Scientist: The target is an RHS repeat domain-containing protein from Photorhabdus caribbeanensis: WVGSHRFVYDRAGRMQEKQFLAEGCRLALTKYRWNSQNQLTGLITPDGIPWEYRYDAFGRRTEKRCIPSGKRTTYLWDGDVPAEIREYQHGRLKMIRHLVFDGWELIAQQTQQFTLN

The starting binder is a nanobody: QVQLVESGGGLVQAGGSLRLSCAASGRTEDIKAMGWFRQAPGKEREIVGAIDLETGLTYYADSVRGRVTISRDYAQNTVYLQMNSLKPEDTAVYYCAAAEIDLFLFPGRRNGYDYWGQGTQVTVSS

Predicted starting complex, target first:
């Protein structure tokens, strides 16, 4: 592979950094933070933008957010499948997506978008 | 409103390598994940792998794990599938797919992908 990817791992073998160097571009560095249950809790993008992730007691992701951009996504679960995804911008509800599963098969979805004035 | 165009398919000898490209155009700002699927004649379309565009983390199906790599061009809306140690059973039409929802929790679910490319043929000769 030309245009190298390089990876740095912590002592538990979890990816701590992902480095990408494209010809003619600056190094793209992604940093990762993990909890003791091997779940991603934090990320810093190549542009230095931080993301945070939260989980419920069953290990299902309930939230991701980026404080500098005001972006926040919440996940409502119905058992092992997501039922609803909400996106917020600076605390205001921007979008709701409803998902309907038959077992593990997504059979329907509906999106509501909200105007931010 | 998103168009996906695959390229890089072709004929390759067993044990060889091939790199597929998927260029996304249109309103791509809402795309959360991109994936590669394949369909051999008479078989169901199956996941090859996927990338979460926000985190850069990847998923690979067990049948290809260790032989493929998904990457992206941070300057372009392009995702690549590098395939190594190709086998005749890898012969299929390969499809790029994109999702507006966070499907990385379920990366192999084809019906959660909102946009699909036209496919590119990969043929691996023995």
């Amino acid at each position: 592979w030309v245009g190298s990817h390089r990876f740095v791992y912590d002592r538990a073998g979890r990816m701590q950094e992902k480095q990408f160097l494209a010809e003619g571009c600056r190094l793209a560095l992604t940093k990762y933070r993990w909890n003791s249950q091997n779940q991603l809790t934090g990320l810093i993008t190549p542009d230095g933008i931080p993301w945070e992730y939260r989980y419920d007691a069953f290990g299902r992701r309930t939230e991701k957010r980026c404080i500098p951009s005001g972006k926040r996504t919440t996940y409502l679960w119905d058992g092992d499948v997501p039922a609803e995804i909400r996106e917020y911008q600076h605390g205001r509800l921007k979008m709701i997506r409803h998902l309907v599963f038959d077992g593990w098969e997504l059979i329907a979805q509906q999106t509501q978008q909200f105007t931010l004035n | 409103q998103v168009q996906l165009v695959e390229s890089g398919g072709g004929l390759v000898q067993a044990g060889g390598s091939l790199r597929l490209s998927c260029a996304a155009s249109g309103r791509t700002e809402d795309i959360k994940a991109m994936g590669w699927f394949r369909q051999a004649p008479g078989k169901e379309r199956e996941i090859v792998g996927a990338i979460d565009l926000e985190t850069g983390l990847t998923y690979y199906a067990d049948s290809v794990r260790g032989r493929v790599t998904i990457s992206r061009d941070y300057a372009q809306n392009t995702v690549y599938l590098q395939m190594n140690s190709l086998k005749p059973e890898d012969t299929a039409v390969y499809y790029c797919a994109a999702a507006e929802i966070d499907l990385f929790l379920f990366p192999g679910r084809r019906n959660g992908y909102d946009y699909w490319g036209q496919g590119t043929q990969v043929t691996v000769s023995s």

How does it sit?

Colleague: All structures and outcomes here are computed predictions, not measurements. Numbering runs sequentially along each chain, without an antibody scheme. CDR2 lies against target Tyr32 and Leu40, while CDR3 covers a hydrophobic patch around target Trp77, Pro82 and Trp104. Acidic binder residues pair with target Arg61, Lys64 and Arg97.

Scientist: How would you classify T55R/G56Y/L57R/L105I?

Colleague: As strongly affinity-reducing, by prediction. Binder Thr55 and Gly56 originally make backbone hydrogen bonds to target Tyr32 and Lys18. The variant has no reliable placement; larger side chains may crowd CDR2.

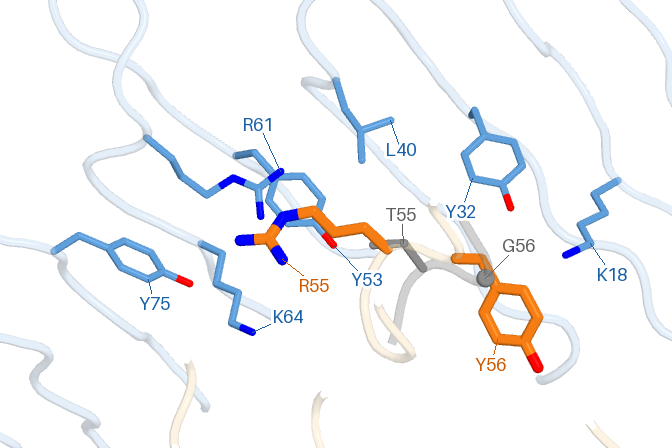
T55R/G56Y overlaid on the earlier pose near target Lys18 and Tyr32, with old side chains gray, new ones orange and target residues blue. In every panel, a dashed line is a polar contact in that particular model; some don't hold up in repeat predictions, and the text doesn't count them.

Scientist: True or false: T55Y/D114K would outperform the start.

Colleague: False, it is predicted to fall far short. Binder Thr55 rests on target Leu40, and binder Asp114 grazes target Arg97. Bulk or charge repulsion could explain why no clear pose emerges after substitution.

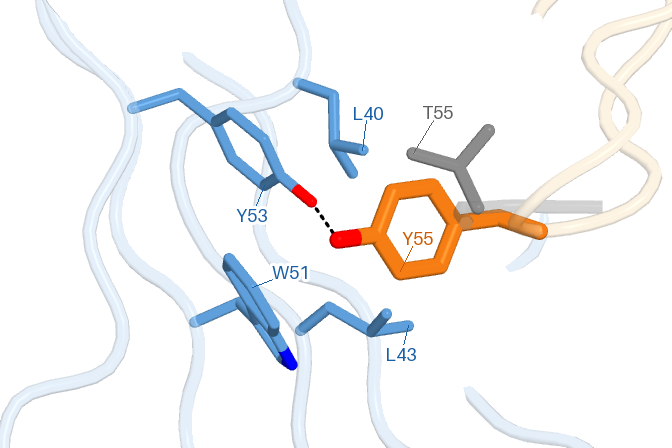
T55Y beside target Leu40, Leu43 and Trp51.

Scientist: What does F106Y do to complex formation?

Colleague: It is predicted to leave it unaffected. The ring keeps target Pro82, trading packing on target Val81 and Trp104 for a hydrogen bond to the backbone of target Asp80.

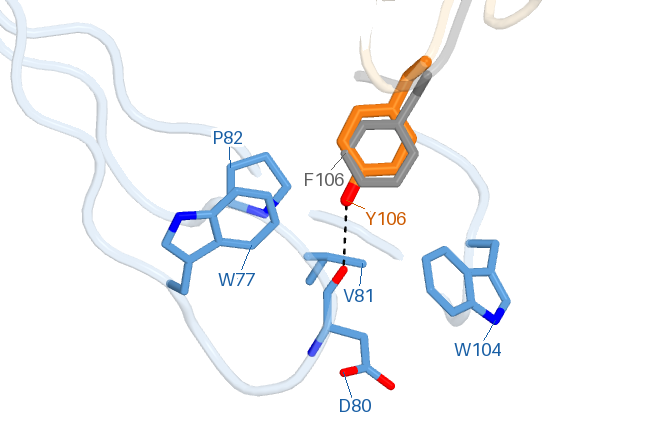
F106Y among target Asp80, Pro82 and Trp104.

Scientist: Is I101V affinity-enhancing, affinity-reducing or neutral?

Colleague: Neutral, as modelled. The shorter valine still reaches target Ile85 and Arg97, so the lost contact with target Leu99 seems dispensable.

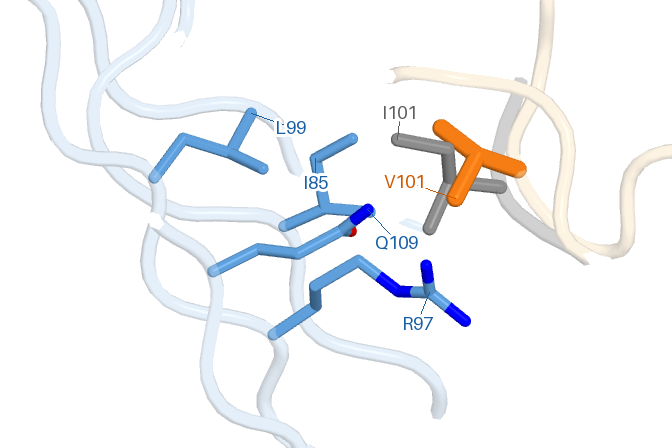
I101V near target Ile85, Arg97 and Leu99.

Scientist: Would L57S/D102N beat the start?

Colleague: No, it is expected to underperform. Binder Leu57 lies against target Met15 and Tyr32, and binder Asp102 forms salt bridges with target Arg61 and Lys64. The variant's placement is uncertain, perhaps for want of that packing or charge.

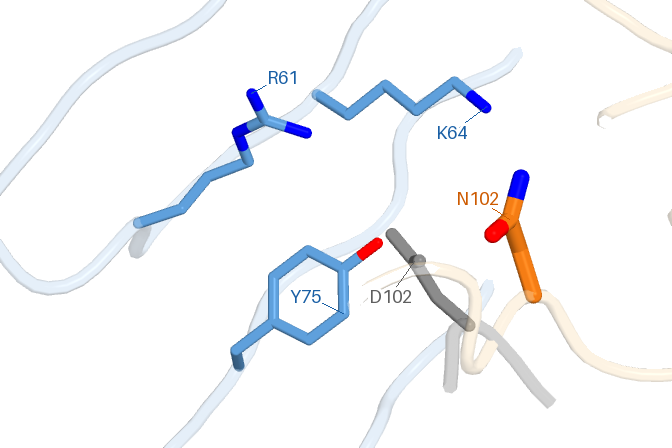
D102N beside target Arg61, Lys64 and Tyr75.

Scientist: What is the prediction for T55N/T58P?

Colleague: Complex formation is predicted to be favoured, making this the working design. The pose shifts: binder position 55 leaves target Tyr32 and Leu40, and its new amide meets target Leu43 and Trp51 and hydrogen-bonds to target Tyr53. Binder Pro58 makes only glancing contact, while binder Asp52 gains a salt bridge to target Lys64. Either substitution could be responsible.

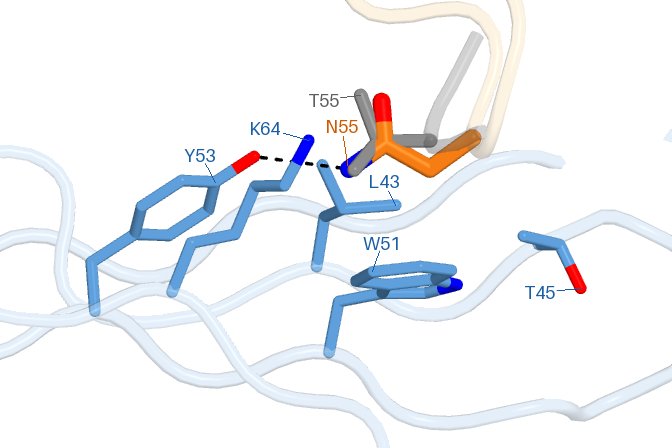
T55N near target Leu43, Trp51 and Tyr53, with the old binder overlaid on the new pose.

Scientist: How does D30N/D52N/I101L/D114T classify?

Colleague: It reduces predicted affinity. Binder positions 52 and 114 lose their salt bridges to target Lys64 and Arg97, and position 101 moves from target Ile85 and Arg97 to Leu99.

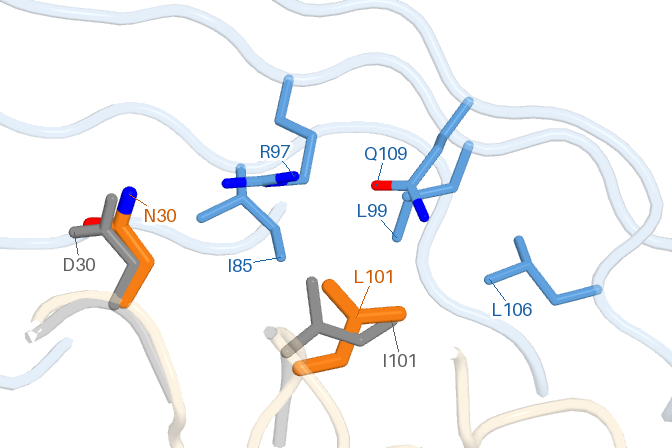
I101L/D30N with target Ile85, Arg97 and Leu99, the old binder overlaid on the new pose.

Scientist: True or false: D52N alone would outperform the working design.

Colleague: False, it is predicted to underperform. The bridge to target Lys64 disappears, and CDR2 slips back toward its original contacts. Asparagine is about the size of aspartate, so charge probably holds the newer pose.

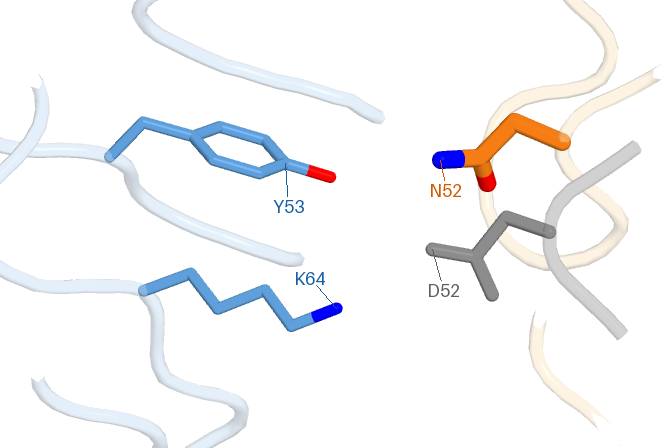
D52N beside target Tyr53 and Lys64.

Scientist: How does K32R/D52L/L105I/G112Y affect complex formation?

Colleague: It is predicted to be heavily disfavoured, with no dependable pose. Leucine cannot replace binder Asp52's salt bridge, though disturbing binder Lys32's pairing with target Glu87, or either CDR3 substitution, may contribute.

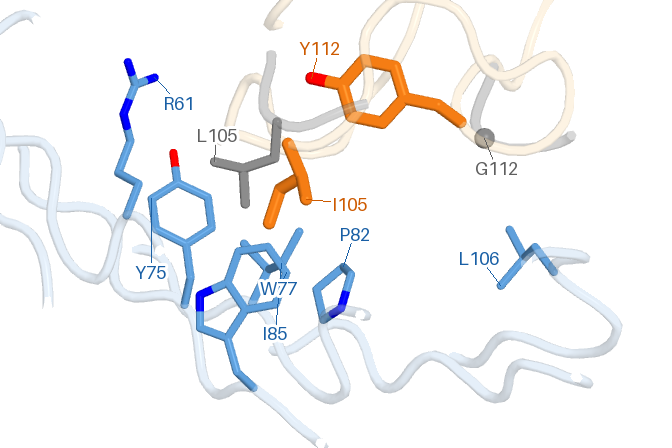
L105I/G112Y overlaid on the earlier pose near target Tyr75, Trp77 and Leu106.

Scientist: Which class does I101M fall into?

Colleague: Neutral for predicted affinity. Methionine adds contact with target Leu99, but binder Glu100 loses its bridge to target Arg97, possibly cancelling the gain.

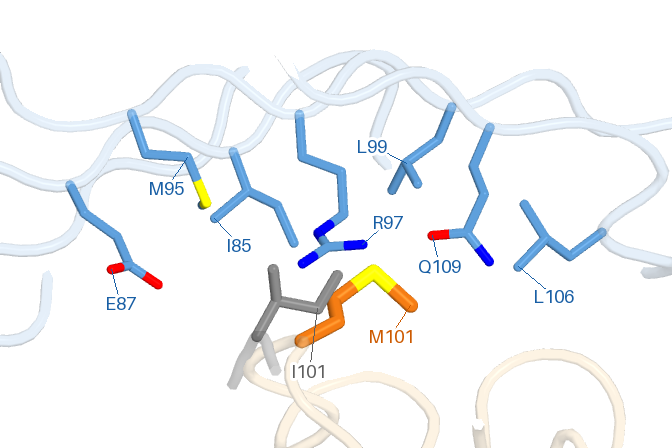
I101M among target Ile85, Arg97 and Leu99.

Scientist: Would F104K/L105M outperform the working design?

Colleague: No, its computed binding is weaker. Binder position 105 keeps target Tyr75 and Trp77 but loses target Arg61. Binder Lys104 now lies against that arginine, which phenylalanine only brushed, and the like charges may repel.

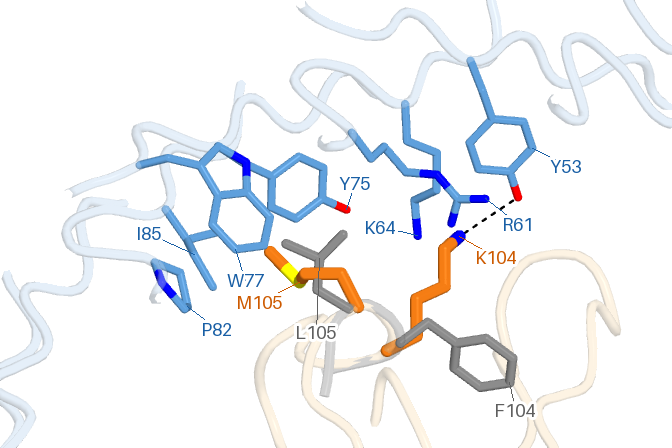
F104K/L105M near target Arg61, Tyr75 and Trp77.

Scientist: What outcome do you expect for N55F/G112K?

Colleague: Complex formation is predicted to be strongly disfavoured, and no convincing pose appears. Phenylalanine cannot make binder Asn55's hydrogen bond to target Tyr53, and lysine brings positive charge where glycine skims target Arg97. Either could hurt.

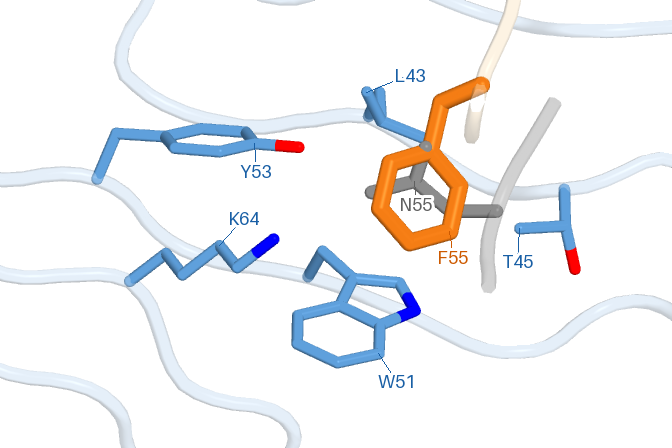
N55F beside target Leu43, Trp51 and Tyr53.

Scientist: How would you classify L57E?

Colleague: Affinity-enhancing in the prediction, so it joins the working design. Leucine offers only packing, against target Tyr32, Leu40 and Leu43. Glutamate keeps both leucine contacts, hydrogen-bonds to target Tyr53 and pairs with target Arg61. Its carbon stem and charged tip apparently suit this mixed surface, although the shifted pose loosens CDR3's contacts with target Trp77 and Trp104.

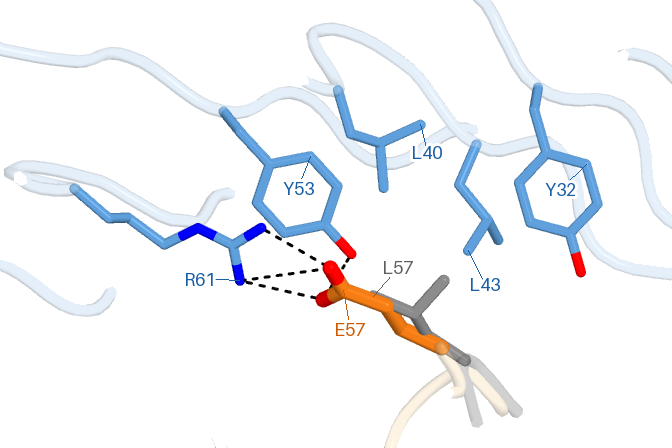
L57E among target Leu40, Tyr53 and Arg61.

Scientist: True or false: R109F/G112A would outperform that design.

Colleague: False, it is expected to underperform. Binder Arg109 has no stable partner by now, whereas phenylalanine reaches target Pro82 and Phe101, and binder Ala112 makes a backbone hydrogen bond to target Arg97. But the pose moves, separating binder Lys32 from target Glu87 and breaking binder Glu57's hydrogen bond, which may outweigh those gains.

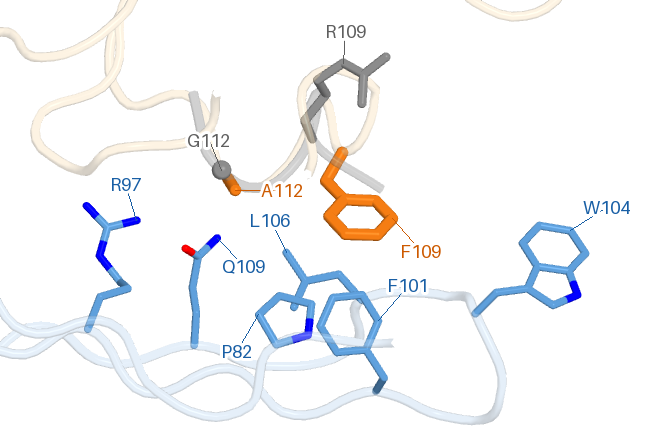
R109F/G112A near target Pro82, Arg97 and Phe101, with the old binder overlaid on the new pose.

Scientist: What does K32S/E54I/N55Y/P58T do to the complex?

Colleague: Its formation is predicted to be sharply disfavoured. Binder position 32 loses its bridge to target Glu87, and position 54 those to target Lys64 and Lys71. The new isoleucine and tyrosine find hydrophobic contacts in a shifted pose, seemingly poor compensation.

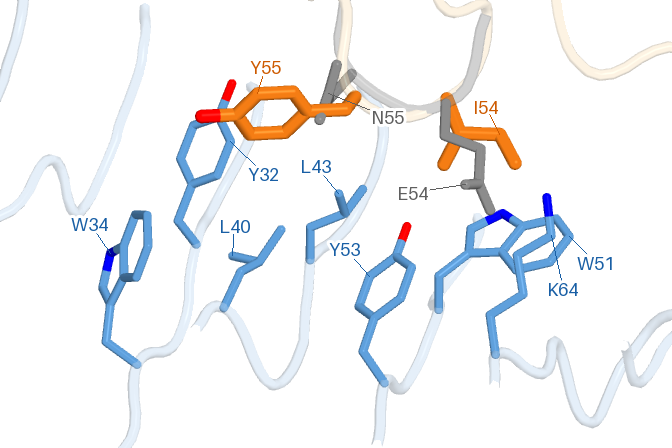
E54I/N55Y near target Leu40, Leu43 and Trp51, with the old binder overlaid on the new pose.

Scientist: Is L103T/L105P/R109F/G112A enhancing, reducing or neutral?

Colleague: It enhances predicted affinity and becomes the working design. Binder position 103 gives up target Pro82 and Ile85, but binder Pro105 settles against target Arg61, Tyr75 and Trp77, where leucine only grazed the arginine. Binder Phe109 covers target Pro82, Phe101 and Trp104. Since R109F/G112A alone fares worse, substitution at 103, 105 or both may help the loop accommodate it.

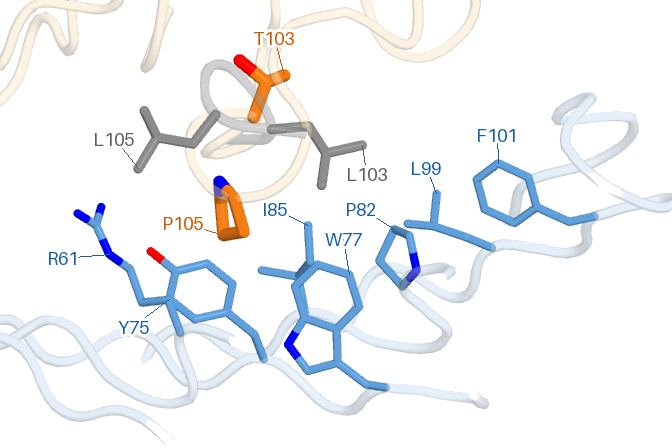
L103T/L105P among target Tyr75, Trp77 and Pro82.

Scientist: Would N111K beat the working design?

Colleague: No, the two are predicted to tie. Lysine loses asparagine's hydrogen bond to the backbone of target Leu106, but retains the packing there and a backbone bond to target Gln109. Binder Asn111 stays.

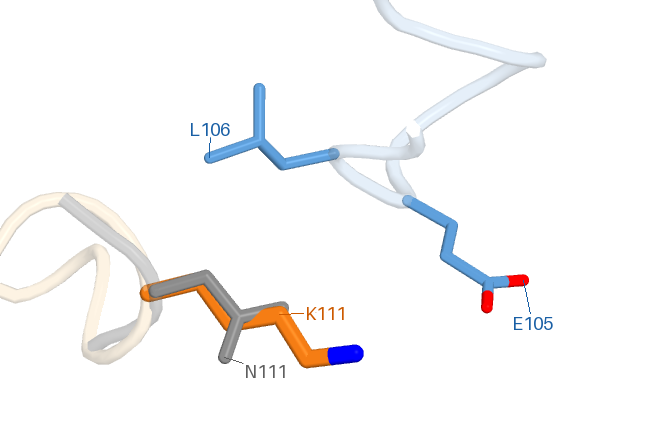
N111K beside target Glu105 and Leu106.

Scientist: What is the outcome of F104L?

Colleague: Complex formation is predicted to be favoured, and the substitution is kept. Both side chains merely brush target Arg61. Elsewhere, binder Lys32 adds packing against target Glu87, and binder Ile101 exchanges target Ile85 for Met95. These contacts do not clearly explain the gain.

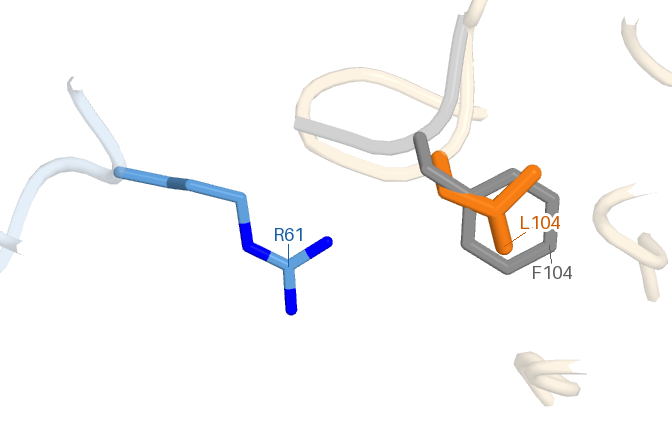
F104L beside target Arg61.

Scientist: Which design is best overall?

Colleague: The one carrying T55N/L57E/T58P/L103T/F104L/L105P/R109F/G112A, with a confidently modelled interface and far better predicted binding than the start: QVQLVESGGGLVQAGGSLRLSCAASGRTEDIKAMGWFRQAPGKEREIVGAIDLENGEPYYADSVRGRVTISRDYAQNTVYLQMNSLKPEDTAVYYCAAAEIDTLPFPGFRNAYDYWGQGTQVTVSS

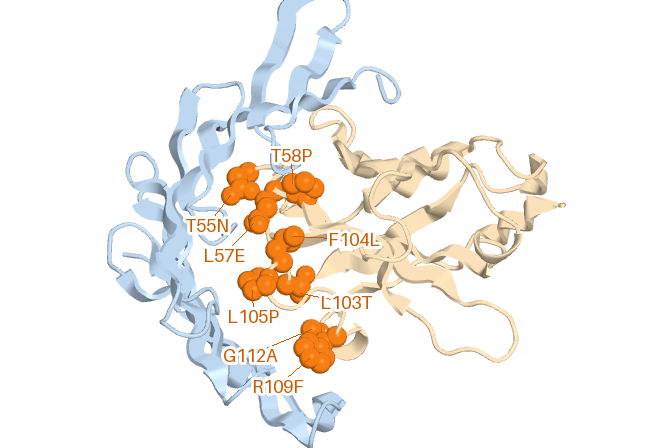
The final complex, with the target pale blue, the binder pale orange and side chains that differ from the start as orange spheres.

Scientist: So what does this target want from a binder?

Colleague: The predictions favour acids facing its basic residues: binder Asp52, Glu54 and Asp102 around target Lys64, binder Glu57 at target Arg61, and binder Asp114 at target Arg97. Single substitutions support positions 52 and 57 most directly. Binder Lys32 supplies the opposite pairing with target Glu87, and compact, polar Asn55 on the binder bonds to target Tyr53.

In CDR3, they favour nonpolar rings, with binder Pro105, Phe106 and Phe109 spread over target Trp77, Pro82 and Trp104, and leucine over phenylalanine at binder position 104. Binder position 101 tolerates valine or methionine, 106 tyrosine and 111 lysine. They argue against neutralising the interface acids, and against bulk at binder position 55 or lysine near the target's arginines, although those last two appear only alongside other substitutions.